The binder covers a surface built from the N-terminal region and several loops of a HIT domain-containing protein from Clostridiaceae. Exposed hydrophobic side chains lie there among charged and polar ones.

Target sequence: MSDCIFCNIVSGAFASATLYENDEFKVILDRFPANEGHVLILLKQHVPNIFELDPEVGGRLFTLAVQIAQVMKKTLGLEYMNVMQNNGSVAGQTVDHFHMHLIPRYENDGIQIAYKPIDLTDAQIETMRQKISSGIK

The starting design is a 92-residue minibinder: SLVDKLMKKLPGVSPKVAKKLKKMLKKLMKLMKKAEKNPTPKNLRKVIRQMKKILKYVMKNEDSFKMPAISQDYKLALAYMKDFYEKELKKQ

Binder helix 4 does most of the covering, lying across target I5, I9, F14, R31, F32 and T94. Binder helix 1 meets the target's N-terminal region, and a binder loop reaches target S89 and V90.

All structures and binding effects here come from computation, not experiment. Each variant is compared with its parent, the best design up to that point.

## Variant 1: M81I

Binder M81, in helix 4, only grazes target F14. With M81I, predicted binding suffers.

The variant has no reliable placement on the target, so its contacts cannot be read. Isoleucine branches close to the backbone and may fit this helix less well than flexible methionine. The starting design remains the parent.

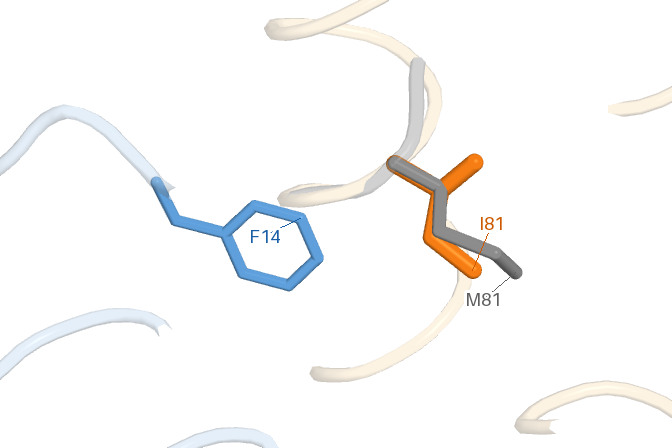
M81I beside target F14, with the old side chain gray, the new one orange and target residues blue, as in all the close-ups. Each close-up shows one of several predicted models, with close polar atoms joined by dashes; the discussion ignores those that don't recur across predictions.

## Variant 2: F84R

Binder F84, in helix 4, rests against target M1 and F14. With F84R, the binder is predicted to grip the target worse.

The model cannot settle on a bound position. Both original partners are nonpolar, so a charged arginine is probably a poor substitute for the aromatic ring. F84 stays.

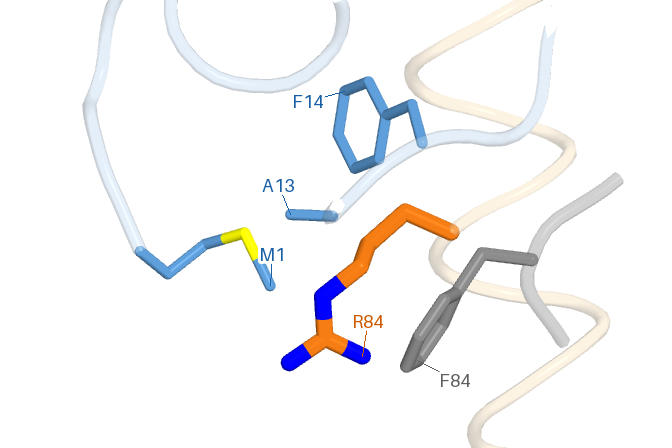
F84R with target M1, A13 and F14.

## Variant 3: D83F

Binder D83, in helix 4, forms a salt bridge with target R31. When D83F is introduced into the parent, modelled binding declines.

No dependable complex emerges. Phenylalanine cannot balance the arginine's charge, and binder K82 puts another positive charge close by, which may make the acid useful here. D83 is retained.

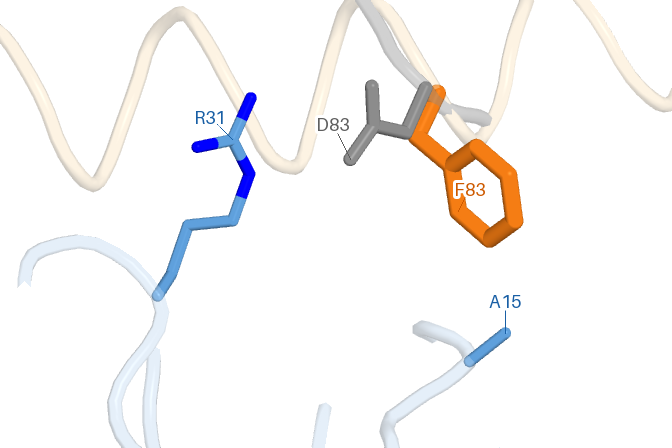
D83F with target A15 and R31.

## Variant 4: K9P

Binder K9, in helix 1, has no lasting contact with the target. Against the parent, K9P is computed to be negative for binding.

The variant's docking is uncertain. Proline lacks the backbone NH that a helix uses for hydrogen bonding, so it may distort the segment carrying binder L2 and K5. The mutation is dropped.

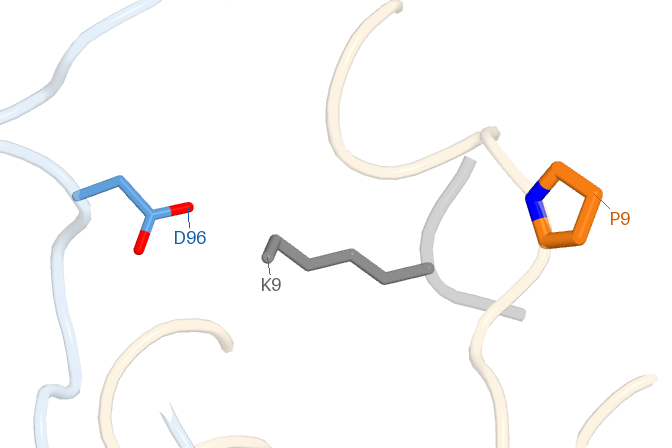
K9P, with the variant overlaid on the parent's pose and target D96 drawn.

## Variant 5: D73R

Binder D73, in helix 4, makes only glancing contact with target I5, T94 and V95. With D73R, predicted binding improves greatly.

The arginine lies against I5. Elsewhere, binder K5 gains a salt bridge with target D3, while the hydrogen bonds from binder S1 and K5 to that residue disappear. A short acid probably suits this largely nonpolar spot poorly, especially with target D3 and D96 in the area. Arginine removes the negative charge and supplies a longer hydrocarbon stem. This variant becomes the parent.

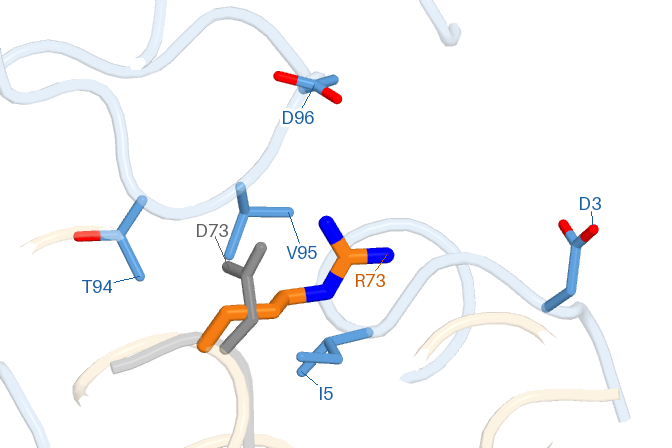
D73R with target D3, I5, T94, V95 and D96.

## Variant 6: A69S

Binder A69, in helix 4, sits against target G92. With A69S, the binder is expected to grip the target about the same.

Serine keeps that contact and adds a hydrogen bond to the backbone of target S89. The bond may only repay the cost of taking both groups away from water. Alanine stays.

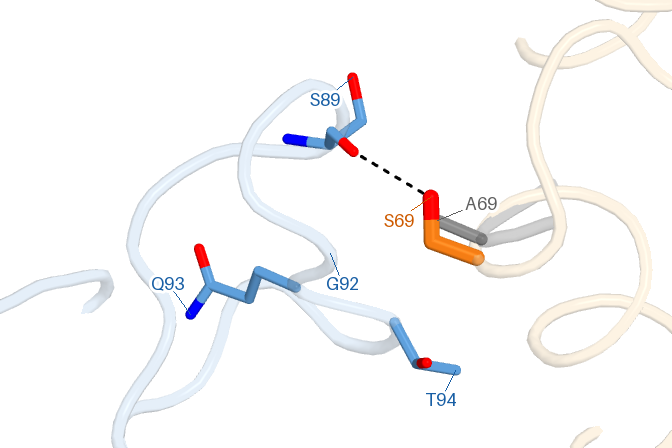
A69S with target S89, G92, Q93 and T94.

## Variant 7: Q72K

In the current parent, binder Q72 of helix 4 just brushes target F32 and T94. When Q72K is introduced, modelled binding improves.

Lysine forms a salt bridge with target D30, hydrogen-bonds to the F32 backbone and lies along F32 and T94. Binder R73 also gains a hydrogen bond to the T94 backbone and a salt bridge with target D96. Lysine seems well matched to the site, with a nonpolar stem for the walls and a positive tip for the acid. Q72K joins D73R in the new parent.

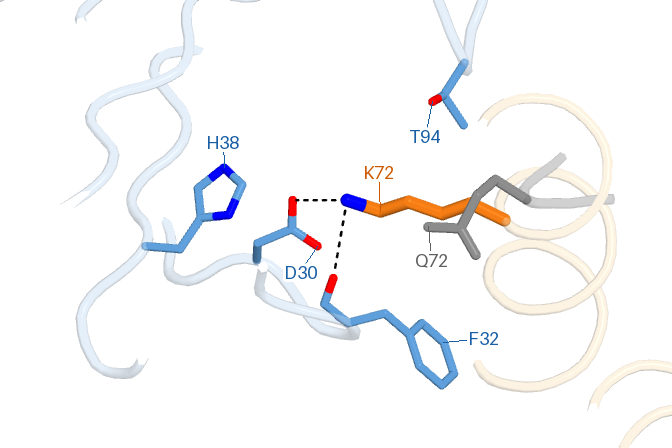
Q72K with target D30, F32, H38 and T94.

## Variant 8: A69N

Binder A69 still rests on target G92. The computed outcome of A69N is flat for binding.

Asparagine hydrogen-bonds to the backbones of target S89 and Q93 and touches G92, Q93 and T94, while binder M67 loses contact with S89. As with serine, the new polar contacts may simply replace those with water. The parent is unchanged.

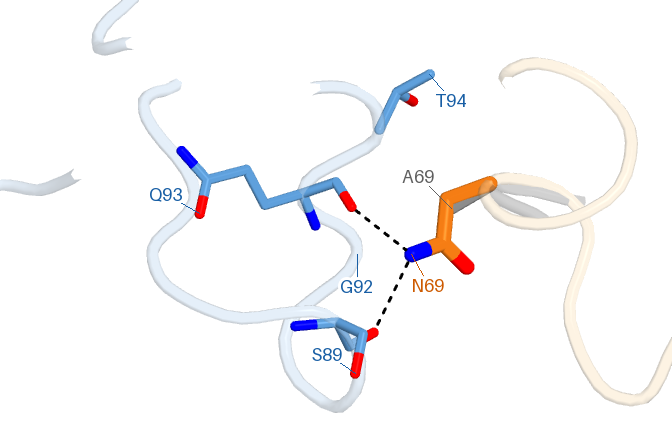
A69N with target S89, G92, Q93 and T94.

## Variant 9: M67N

Binder M67, in a loop, leans on target S89 and V90. Predicted binding is essentially unaffected by M67N.

Asparagine trades those contacts for a hydrogen bond to the S89 backbone. Binder K9 gains a salt bridge with target D96, while the bridges from binder K5 to target D3 and from binder R73 to D96 are lost. These changes may offset one another, or each may matter little. M67 is kept.

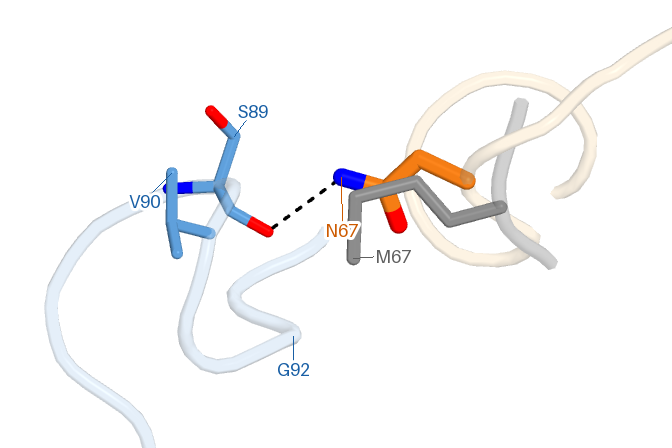
M67N with target S89, V90 and G92.

## Variant 10: Y80K

Binder Y80, in helix 4, nestles against target I9, F14 and R31. With Y80K, the binder is predicted to grip the target far worse.

The model finds no trustworthy binding arrangement. Lysine removes a broad ring and would bring a positive charge to a hydrophobic patch bordered by arginine. Both changes are likely to be costly, and Y80 remains.

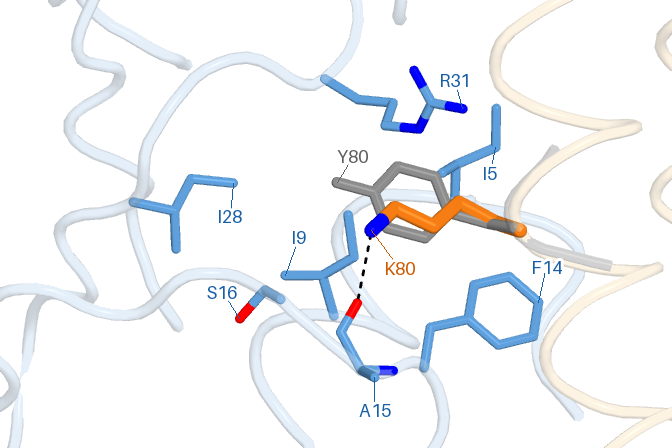
Y80K with target I5, I9, F14, A15, S16, I28 and R31.

## Variant 11: L2G

Binder L2, in helix 1, covers target D3, C4, I5 and F14. When L2G is introduced into the parent, modelled binding declines.

Glycine keeps only a faint contact with D3. Binder M81 now settles against F14, but apparently cannot make up for the lost hydrophobic cover. Glycine may also loosen the start of the helix. Leucine stays.

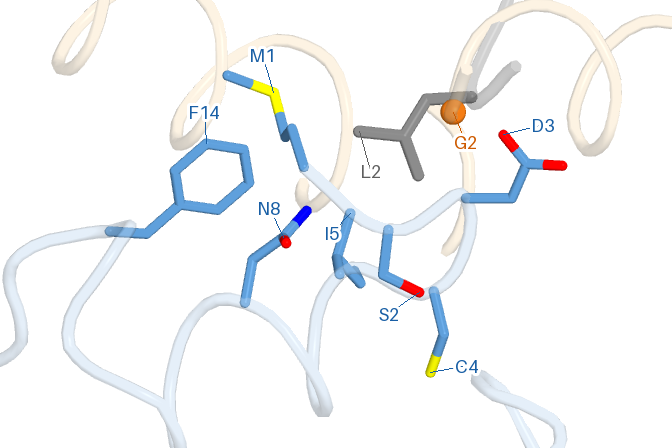
L2G with target M1, S2, D3, C4, I5, N8 and F14.

## Variant 12: R73Y

Binder R73 lies against target T94, hydrogen-bonds to its backbone and forms a salt bridge with target D96. Against the parent, R73Y is computed to be positive for binding.

Tyrosine gives up those polar bonds and spreads over target I5, T94 and V95, while binder M67 slips off target S89. The progression from aspartate to arginine to tyrosine suggests that this position rewards nonpolar coverage more than positive charge. The new parent carries K72 and Y73.

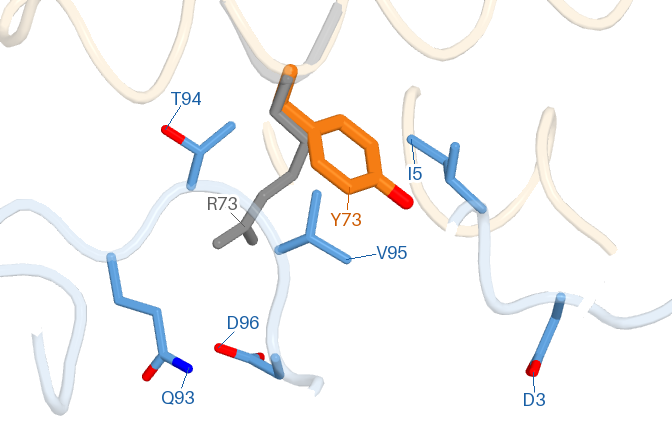
R73Y with target D3, I5, Q93, T94, V95 and D96.

## Variant 13: Y80A

In this parent, binder Y80 touches target I5, I9, F14 and R31. With Y80A, predicted binding suffers.

Alanine reaches only F14. It adds no charge, so the decline suggests that the tyrosine's broad coverage is valuable in itself. The mutation is discarded.

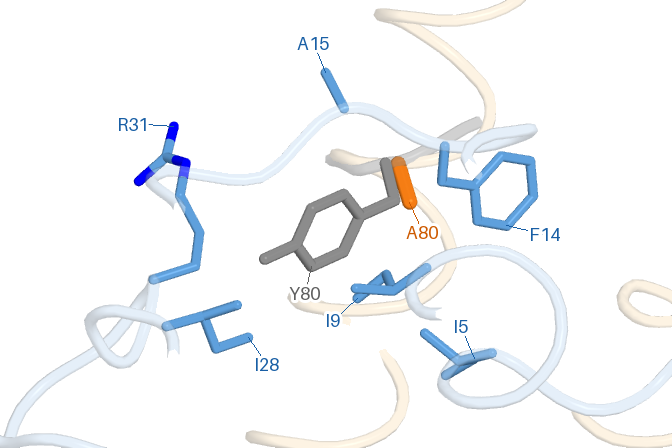
Y80A with target I5, I9, F14, A15, I28 and R31.

## Variant 14: M67N

Binder M67 now contacts only target V90. With M67N in this new background, the binder is expected to grip the target about the same.

This time asparagine makes no persistent contact. Together with the earlier result, that suggests the methionine contributes little. The parent stands.

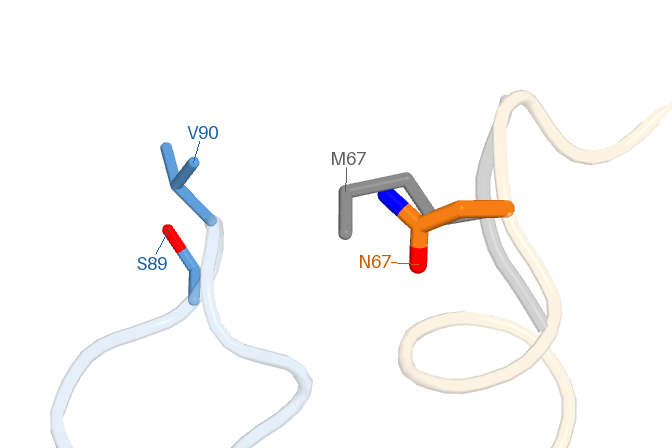
M67N with target S89 and V90.

## Variant 15: A79V

Binder A79, in helix 4, sits against target F32. When A79V is introduced, modelled binding holds steady.

Valine touches both target R31 and F32. R31 loses its salt bridge with binder D83, but also its unfavorable closeness to binder K82. The gains and the loss plausibly cancel, and alanine is retained.

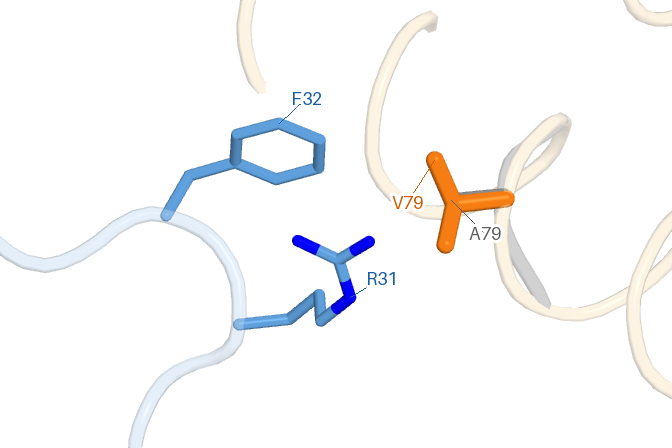
A79V with target R31 and F32.

## Variant 16: K87L

Binder K87, in helix 4, skims target A15. The computed effect of K87L on binding is flat.

Leucine's contact with A15 is just as light. The position seems too peripheral for a hydrophobic side chain to bury useful surface, and the mutation is not carried forward.

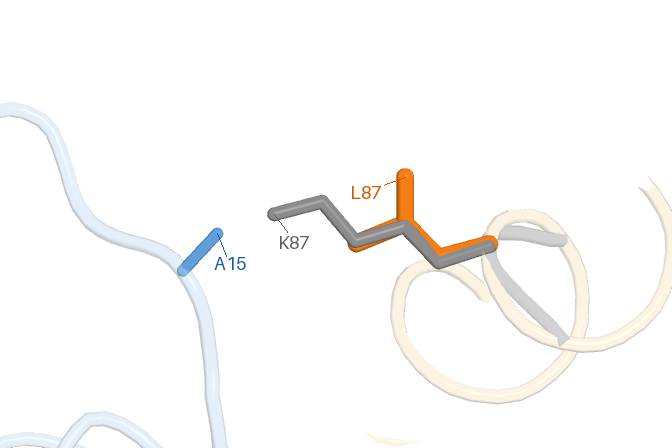
K87L with target A15.

## Variant 17: Y80I

Binder Y80 again starts out against target I5, I9, F14 and R31. With Y80I, predicted binding suffers badly.

Isoleucine holds I9 and F14 but misses I5 and R31. Binder L76 picks up contact with I5, and binder K82 is no longer close to R31. Hydrophobicity alone appears insufficient, and the ring's shape and reach probably matter. The contacts do not explain why isoleucine costs more than alanine. Y80 stays.

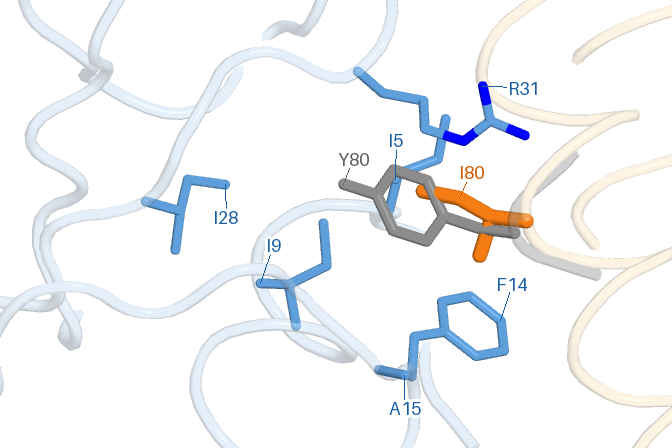
Y80I with target I5, I9, F14, A15, I28 and R31.

## Variant 18: L76K

Binder L76, in helix 4, presses against target F32. With L76K, the binder is predicted to grip the target far worse.

The new lysine still touches F32 and forms a salt bridge with target D30. However, binder K72 loses its own bridge to D30 and its hydrogen bond to the F32 backbone, and binder A69 leaves target G92. The lysines, one helical turn apart, probably compete for the same acid, while a charge now occupies a site suited to leucine. The mutation is rejected.

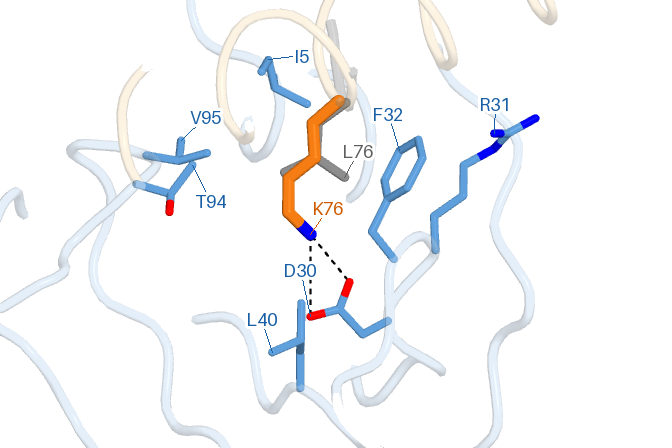
L76K with target I5, D30, R31, F32, L40, T94 and V95.

## What the target favors

The best design is variant 12, which carries Q72K and D73Y, the latter reached by way of arginine. It is predicted to bind far better than the starting design, with a confidently modelled interface.

Final sequence: SLVDKLMKKLPGVSPKVAKKLKKMLKKLMKLMKKAEKNPTPKNLRKVIRQMKKILKYVMKNEDSFKMPAISKYYKLALAYMKDFYEKELKKQ

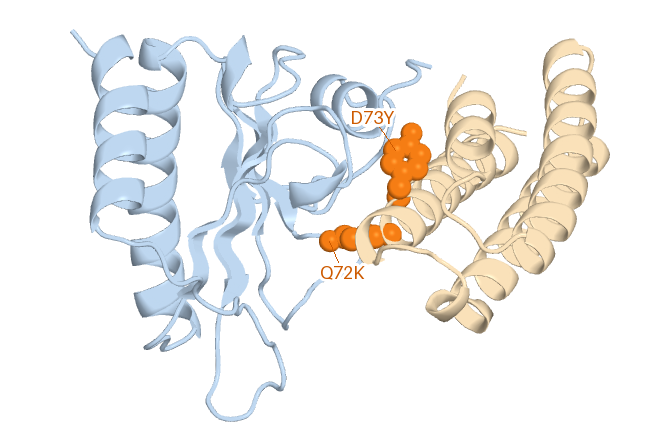
The whole final complex, with the target pale blue, the binder pale orange and side chains that differ from the start shown as orange spheres.

The predictions favor broad nonpolar coverage of the target's hydrophobic surface. On the binder, that means tyrosine at 80 over target I5, I9, F14 and R31, and tyrosine at 73 over target I5, T94 and V95. Binder L2 and F84 flank target F14, and binder L76 covers target F32.

Charges are favored where they have a partner to themselves: lysine at binder 72 for target D30, and aspartate at binder 83 for target R31. The substitutions tried at binder 67, 69, 79 and 87 make little predicted difference, even when they add hydrogen bonds.

The predictions argue against an acid at binder 73, positive charges at 76, 80 or 84, and smaller side chains at 2 or 80. They also disfavor proline at 9 and isoleucine at 81, so even positions with little target contact need side chains that suit the binder's own structure.